The surface our binder covers is a row of strands and the loops around them, on a cyclase family protein from Actinomycetes. It offers backbone edges for hydrogen bonding, flanked by largely hydrophobic patches. Every structure and binding effect we discuss is a computer prediction, not a measurement.

Here is the target: MDRTADLPAVVVRVTGTGQRGIDAGVLAALQVRGAAVLLHTGDDARFGSPAYAEGAHFLTRAAASWLVSQEAALLGIDAVNIDDIADAERPAHSLLLGAGIPVVEHLTGLGQLPLSGARFTAVPLRIEGLGTIPVRAFARLPG

And here is our starting minibinder, 64 residues long: QEIRLGGLIEDPENAPLKAARRARGATPEEKAEQKRKIIEAYRKEGVPLPSEVMIDQYVESINQ

The two are predicted to dock like this:
Amino acid sequence: MDRTADLPAVVVRVTGTGQRGIDAGVLAALQVRGAAVLLHTGDDARFGSPAYAEGAHFLTRAAASWLVSQEAALLGIDAVNIDDIADAERPAHSLLLGAGIPVVEHLTGLGQLPLSGARFTAVPLRIEGLGTIPVRAFARLPG
Amino acid sequence: QEIRLGGLIEDPENAPLKAARRARGATPEEKAEQKRKIIEAYRKEGVPLPSEVMIDQYVESINQ
């Protein structure tokens, strides 16, 4: 089964906020069952600088738990890490991966997608022995 | 029309193995080999190579 191909994409725009933690309240009105939920933070604009990691957005424990309960198919983010790097417990990783939900980090270009209607695909490159794998990720626009 | 999005995937099947790797740490030689494998994979698949800075970040993420 290719669980990361041709998923309905739901983009969550949190650009321009001072709140680093993306909490369940931001997600609560969305229909995420079976969707690739793509967190558009804008952090990818700072790629290559210390600022990419410093002050980066992340998914809170509560938001990760909510996504598991709603059976999201995949979680993506245009930031360095789905968790706060300072949090050694890594709750978002633990909850999502423990529930079988793949996580894609370091996305770019989410500003080009509509909030809904696009189809998301991530195809892992063929690499052995790495465990975490670069993907060919893309979205097909509606129409 | 397709929009390229990049990315690095953490598959649920690999999460426990990644935790073990994180505890051990990686040598510069291991990171260099990981970087070579990544570059080769992009070239073999015909996918445009990301910037060197992004590839270096991917290597760091693989070892965290």
């Amino acid at each position: 089964m290719d669980r990361t191909a041709d998923l309905p994409a739901v983009v969550v725009r949190v650009t321009g906020t001072g709140q680093r933690g993306i909490d369940a309240g931001v997600l609560a009105a969305l229909q995420v069952r079976g969707a690739a939920v793509l967190l558009h933070t804008g952090d990818d604009a700072r790629f290559g600088s210390p600022a990419y990691a410093e002050g980066a957005h992340f998914l809170t424990r509560a938001a990760a738990s909510w996504l598991v309960s709603q059976e999201a198919a995949l979680l993506g983010i245009d930031a360095v890490n789905i968790d706060d790097i300072a949090d050694a417990e890594r709750p978002a990783h633990s909850l999502l991966l423990g529930a079988g939900i793949p996580v894609v980090e370091h996305l770019t270009g989410l500003g080009q997608l509509p909030l809904s209607g696009a189809r998301f695909t991530a195809v892992p490159l063929r690499i052995e022995g790495l465990g975490t794998i670069p993907v060919r990720a893309f979205a097909r626009l509606p129409g | 029309q397709e929009i390229r999005l990049g990315g690095l995937i953490e598959d649920p099947e690999n999460a426990p193995l990644k935790a073990a790797r994180r505890a051990r740490g990686a040598t510069p030689e291991e990171k260099a080999e990981q970087k070579r494998k990544i570059i080769e994979a992009y070239r073999k698949e015909g996918v445009p190579l990301p910037s060197e800075v992004m590839i270096d970040q991917y290597v760091e993420s693989i070892n965290q």

Binder residues 1 to 10 pair with the target's backbone, and three helices follow. Mutations are always in the binder, and each mutant is built on and compared with the template, our best design so far.

## Mutant 1: L8N and Y42G

With L8N and Y42G, the binder ends up with far worse predicted binding. No reliable pose emerges. In the template, strand residue L8 rests against target H106, T132, I133 and P134, while Y42, in the second helix, covers target L125 and P134. Stripping hydrophobic bulk from both probably undermines this shared patch.

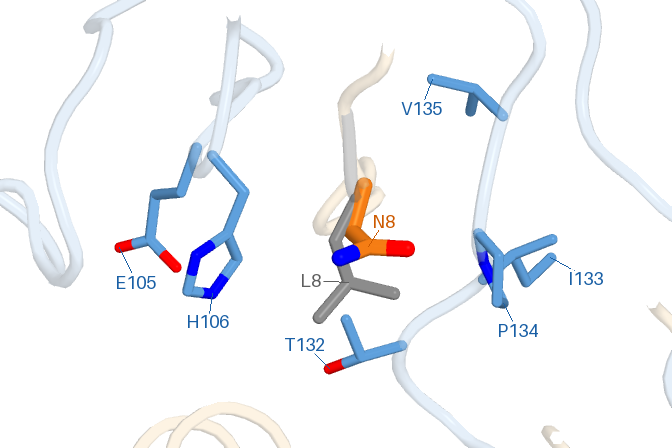
L8N near target H106, T132, I133 and P134, with the old side chain gray, the new one orange and the target blue. The close-ups each come from a single predicted structure, whose polar contacts are dashed; some don't hold up in repeat predictions, and the text doesn't count them.

## Mutant 2: Q57H

The predicted consequence of Q57H is greatly strengthened binding. In the third helix, glutamine lies against target F47, Y52 and H106. Histidine keeps the Y52 contact and hydrogen-bonds to the F47 backbone, which may anchor this helix. This becomes our template.

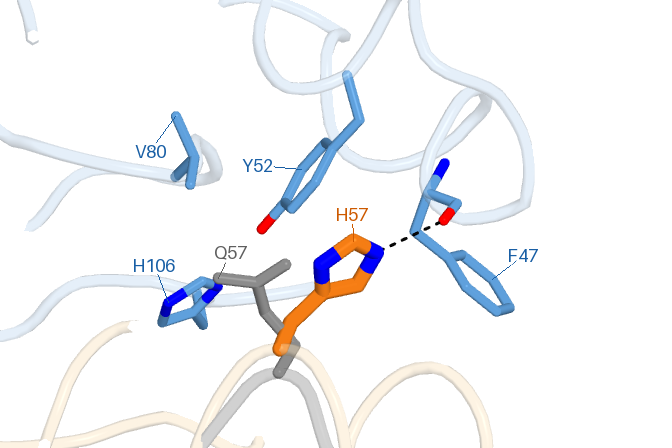
Q57H beside target F47, Y52 and H106.

## Mutant 3: G6F and E45W

The G6F and E45W changes seem to help in the model. Loop position 6 only grazes the target, before and after. In the second helix, W45 gives up glutamate's hydrogen bond to the target's R126 backbone but stays on L125, a plausible partner for a greasy ring. Binder E2 also gains a salt bridge to target R136. We cannot divide the credit, and both mutations go forward.

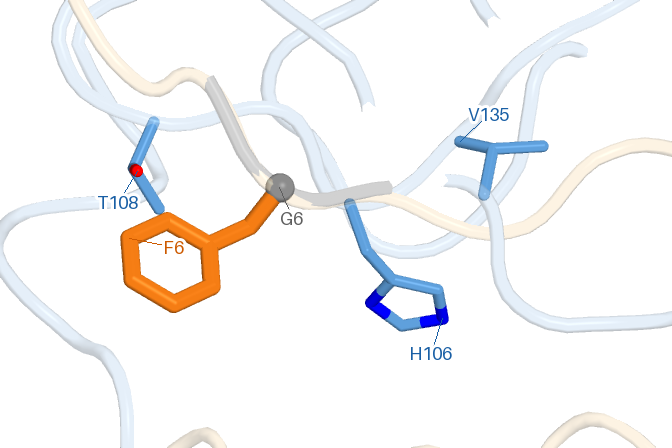
G6F near target H106, T108 and V135.

## Mutant 4: K37W

The K37W mutant's predicted interaction loses a great deal of strength against the template. Both side chains touch target I127 from the second helix, so the bulky ring finds no new partner. Contacts shift around binder E10, but the cause remains unclear.

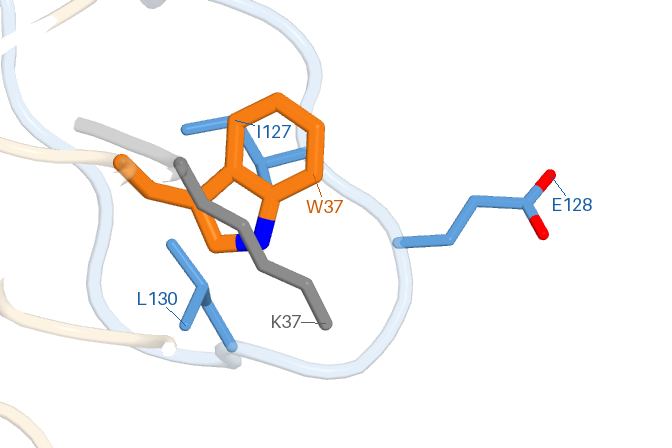
K37W beside target I127, E128 and L130.

## Mutant 5: R22I and Y58F

As for R22I and Y58F, we expect worse binding. In the first helix, I22 still touches target R90, without the like-charge pairing. In the third, F58 keeps target H106 and adds P134. Both look harmless locally, so these contacts do not explain the loss.

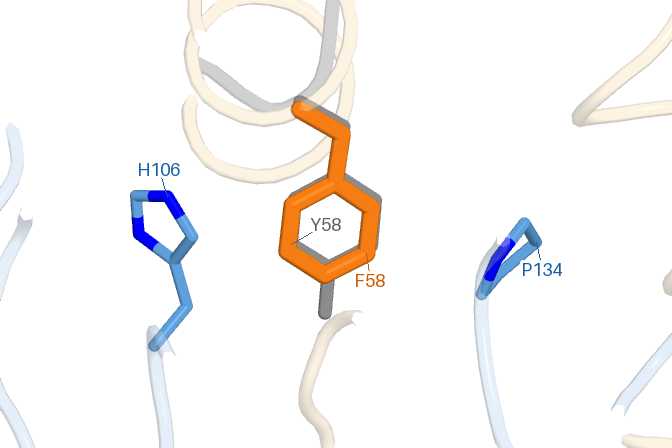
Y58F beside target H106 and P134.

## Mutant 6: L5I and E10L

Together, L5I and E10L sharply weaken predicted binding. No dependable pose remains. The template's L5, in a loop, nestles among target L110, F120 and A137 to A139, with backbone bonds to T108 and A137. Its strand residue E10 hydrogen-bonds to target H93 and T132. Isoleucine's early branch may fit poorly, and leucine cannot make glutamate's side-chain bonds.

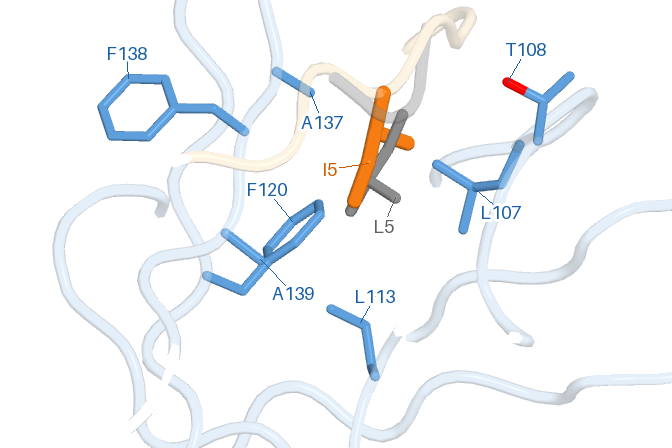
L5I near target T108, F120, A137 and F138.

## Mutant 7: I3M and L5Y

The I3M and L5Y changes seem to hurt predicted binding badly. On the first strand, M3 keeps target Q112 and L141 but lets go of L113. Y5 reaches that residue, yet loses target L110, F120 and the hydrogen bonds to T108. Perhaps the ring is too large to sit as leucine does.

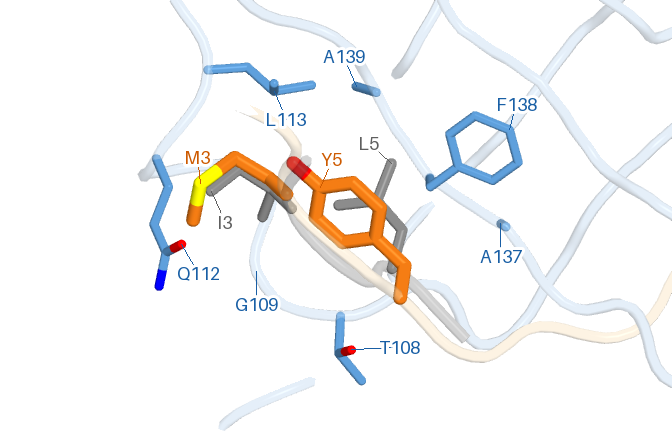
L5Y and I3M near target T108, Q112, L113 and A137.

## Mutant 8: I9V and K37R

With I9V and K37R, the modelled interaction loses strength against the template. Valine preserves the strand's backbone pairing with target I133 but no longer reaches P124. R37 keeps target I127 and adds L130 and a hydrogen bond to the E128 backbone. The thinner packing at 9 may outweigh those gains, though neither mutation is tested alone.

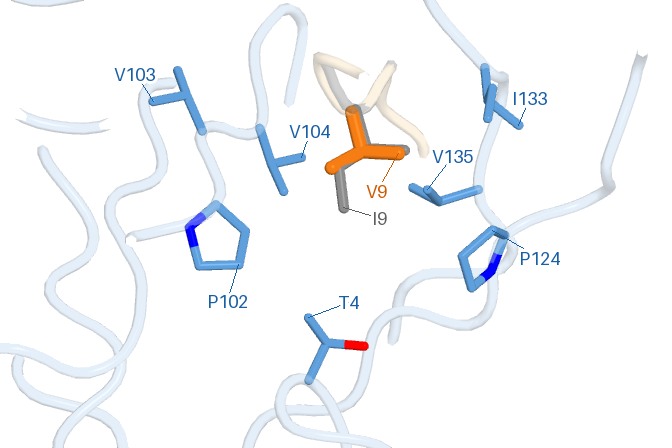
I9V among target V104, P124, I133 and V135.

## Mutant 9: G7Q

As for G7Q, the binder ends up far worse in the prediction. We get no trustworthy pose. This loop glycine bonds to the backbone of target V135, and probably either leaves no room for a side chain or adopts a shape that glutamine resists.

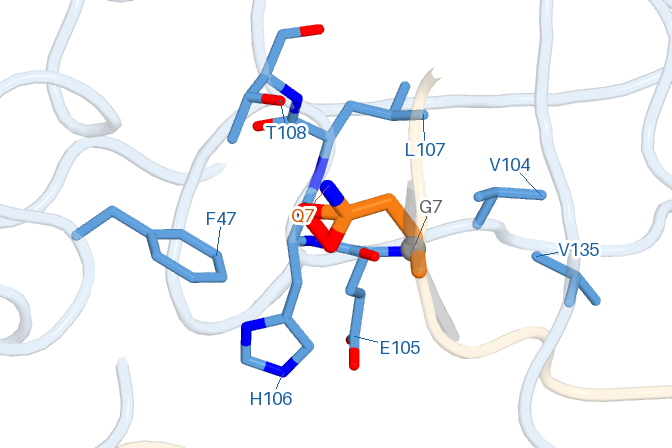
G7Q near target E105, H106 and V135.

## Mutant 10: L17M

The computed consequence of L17M is weakened binding. Leucine and methionine both touch target G129 from the first helix. The salt bridge from binder E2 to target R136 disappears, but nothing local explains the decline.

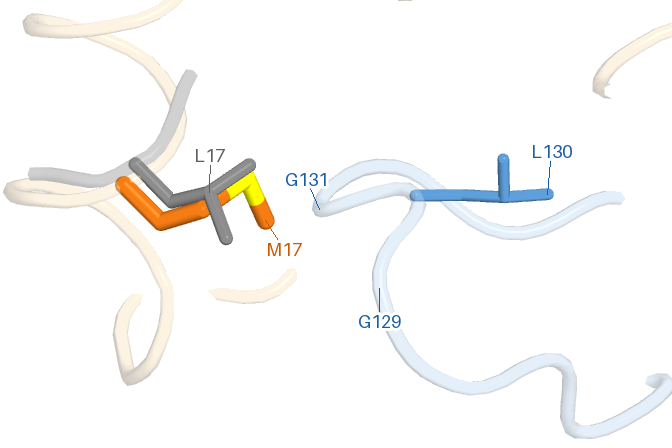
L17M beside target G129, L130 and G131.

## Mutant 11: L17M and M54F

Combining L17M with M54F seems to hurt considerably in the model. M17 now only skims the target's G129 loop. In the third helix, F54 keeps target F47 and adds T108, while binder H57 loses its bond to the target's G48 backbone. Since L17M alone costs less, the ring probably adds harm, perhaps by displacing this helix.

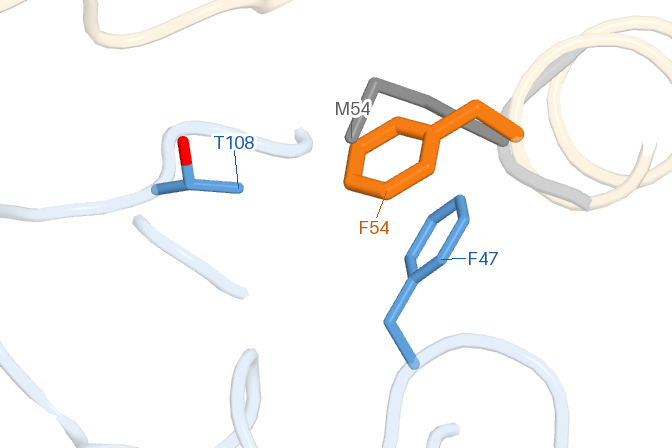
M54F beside target F47 and T108.

## Mutant 12: E10A and Q64L

The E10A and Q64L mutant is predicted to interact less strongly than the template. Alanine retains target L97 and the backbone pairing with V103, but forfeits the hydrogen bonds to H93 and T132. Terminal residue 64 keeps its backbone bond to target R90, making position 10 the likelier cause.

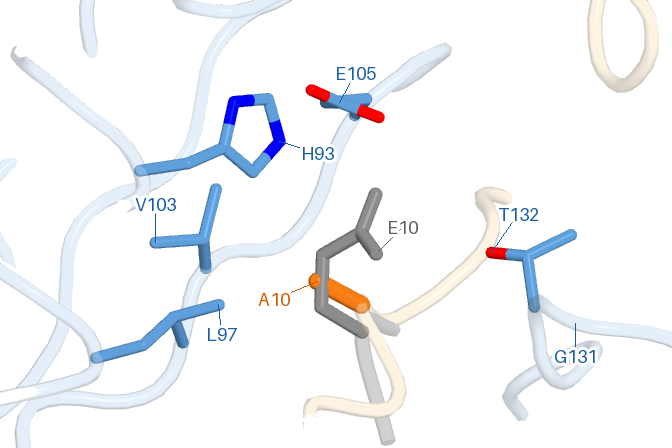
E10A near target H93, L97, V103 and T132.

## Mutant 13: Y42V

With Y42V, we end up with much worse predicted binding. Tyrosine spans target L125 and P134, whereas valine reaches only L125. This suggests the patch needs a large side chain, consistent with the earlier glycine mutant.

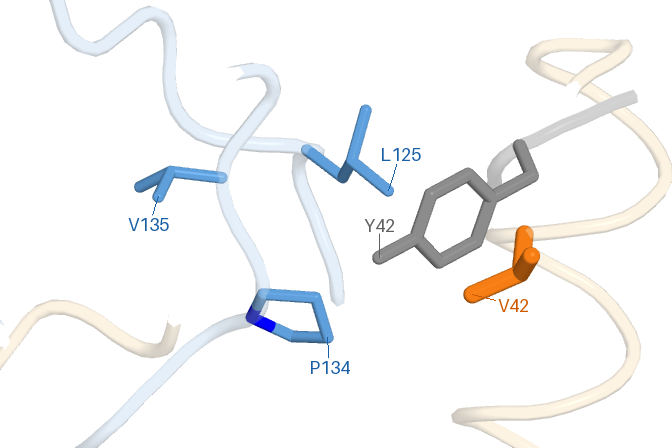
Y42V beside target L125 and P134.

## Mutant 14: L8H and A41F

The expected consequence of L8H and A41F is severely weakened binding. The model finds no convincing pose. Histidine brings polarity to leucine's seat by target I133 and P134, and phenylalanine may crowd target I127, which alanine already touches from the second helix. Either could be responsible.

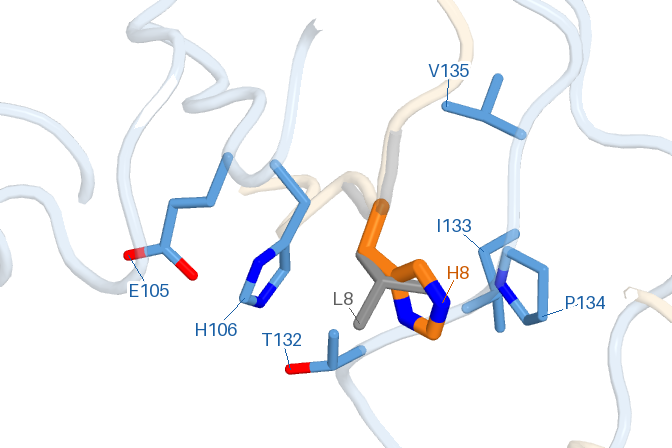
L8H near target H106, T132, I133 and P134.

## Mutant 15: L5K and I9V

The L5K and I9V changes seem to do heavy damage to predicted binding. The pose is again unresolved. Lysine would put a charge into leucine's hydrophobic site by target F120. I9V has appeared in a milder loss, which points toward lysine without isolating it.

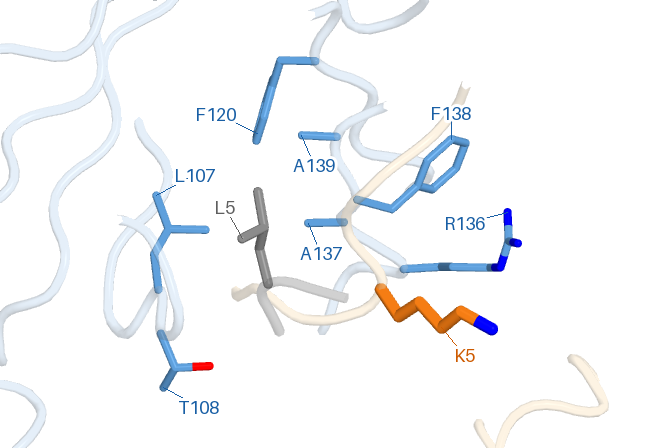
L5K, laid onto the earlier design's pose, near target T108, F120 and A137.

## Mutant 16: R21L and H57Q

The computed interaction of the R21L and H57Q mutant gains strength over the template. In the first helix, L21 trades arginine's bonds to the target's G129 and L130 backbone for hydrophobic contact with L130. Q57 gives up the bond to target G48, keeps F47 and Y52, and regains H106. Because histidine was favored earlier, leucine may supply the gain, but the background has changed too. We carry both forward.

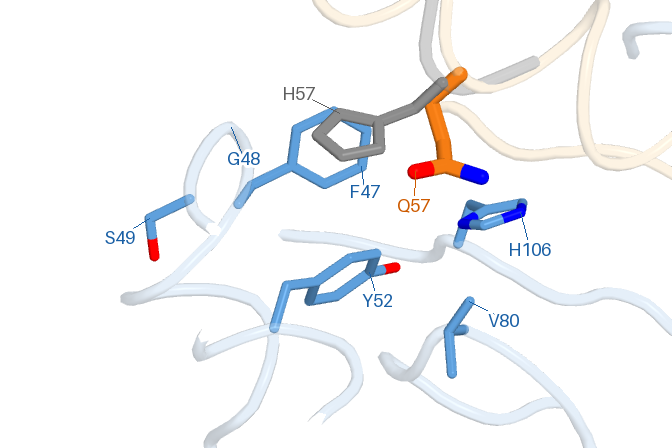
H57Q beside target F47, G48, Y52 and H106.

## Mutant 17: L5F

As for L5F, the binder is expected to bind worse. Phenylalanine keeps most of leucine's partners and adds target L107 and L113, but loses G109 and the hydrogen bonds to T108. As with tyrosine, extra bulk apparently comes at the expense of backbone pairing.

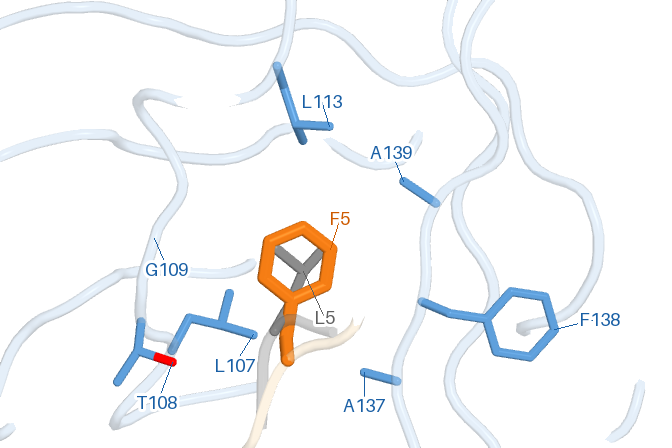
L5F among target L107, T108, L113 and A137.

## Mutant 18: F6L and V53D

With F6L and V53D, predicted binding is roughly preserved. L6 settles against target T108, which phenylalanine only brushes, and D53, in the third helix, touches target F47 as valine does. Both positions look tolerant, unless their effects cancel. We keep the template.

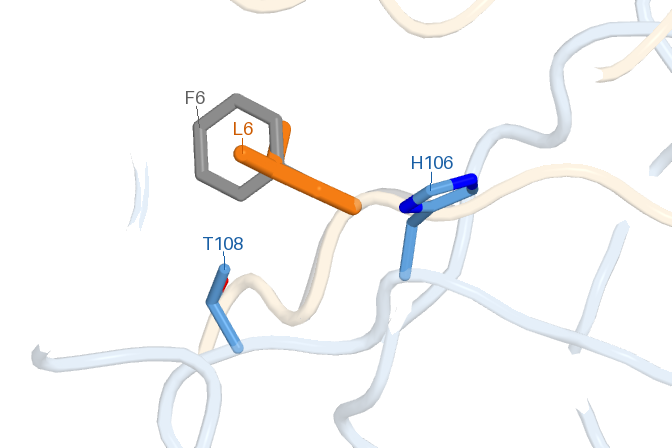
F6L beside target H106 and T108.

## Mutant 19: L5F and S61N

The L5F and S61N changes seem to hurt a great deal in the prediction. F5 again lacks the bonds to target T108. In the third helix, N61 keeps serine's hydrogen bond to target H106 and also presses against it, while binder Q57 loses target Y52. The drop exceeds that of L5F alone, suggesting asparagine fits less well.

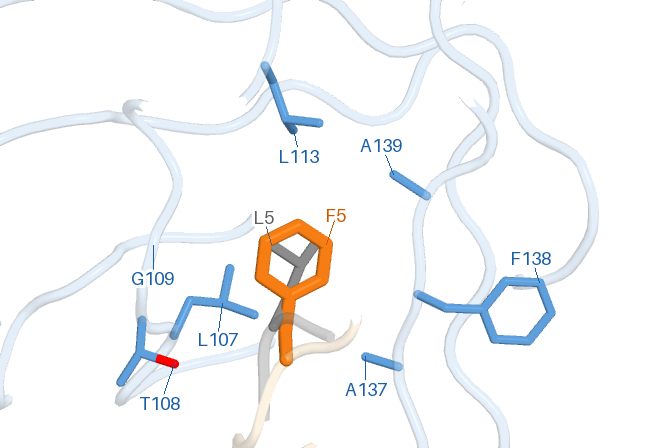
L5F near target T108, G109, L113 and A137.

## What this target wants

Our best design is mutant 16: QEIRLFGLIEDPENAPLKAALRARGATPEEKAEQKRKIIEAYRKWGVPLPSEVMIDQYVESINQ

It carries G6F, R21L and E45W, with glutamine back at 57. Its modelled interface is confident, and its predicted binding is far better than at the start.

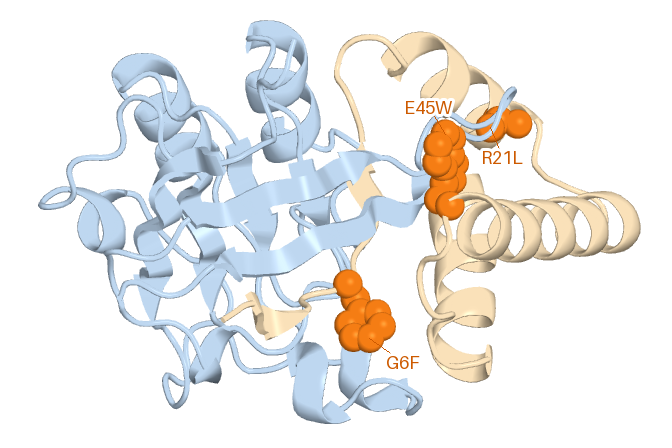
The whole final complex, target pale blue and binder pale orange, with side chains that differ from the start as orange spheres.

The predictions favor an intact run of backbone pairing through binder positions 1, 3, 5 and 7 to 10. They prefer leucine at 5, by target F120, and glycine at 7, against target V135. Mutants with paired changes also suggest keeping hydrophobic I3, L8 and I9, and a hydrogen-bonding glutamate at 10, facing target H93.

In the helices, they favor a large aromatic at 42, across target L125 and P134. Hydrophobic side chains at 21 and 45 appear to suit target L130 and L125, though neither is tested alone. Near target H106 and F47, they support serine at 61 and histidine or glutamine at 57, depending on the background.

They argue against rings or charge at 5, glutamine at 7, polar residues at 8, shrinking 42, methionine at 17, and bulky aromatics at 37 and probably 54. Above all, they disfavor extra packing that costs the binder its pairing with the target's backbone.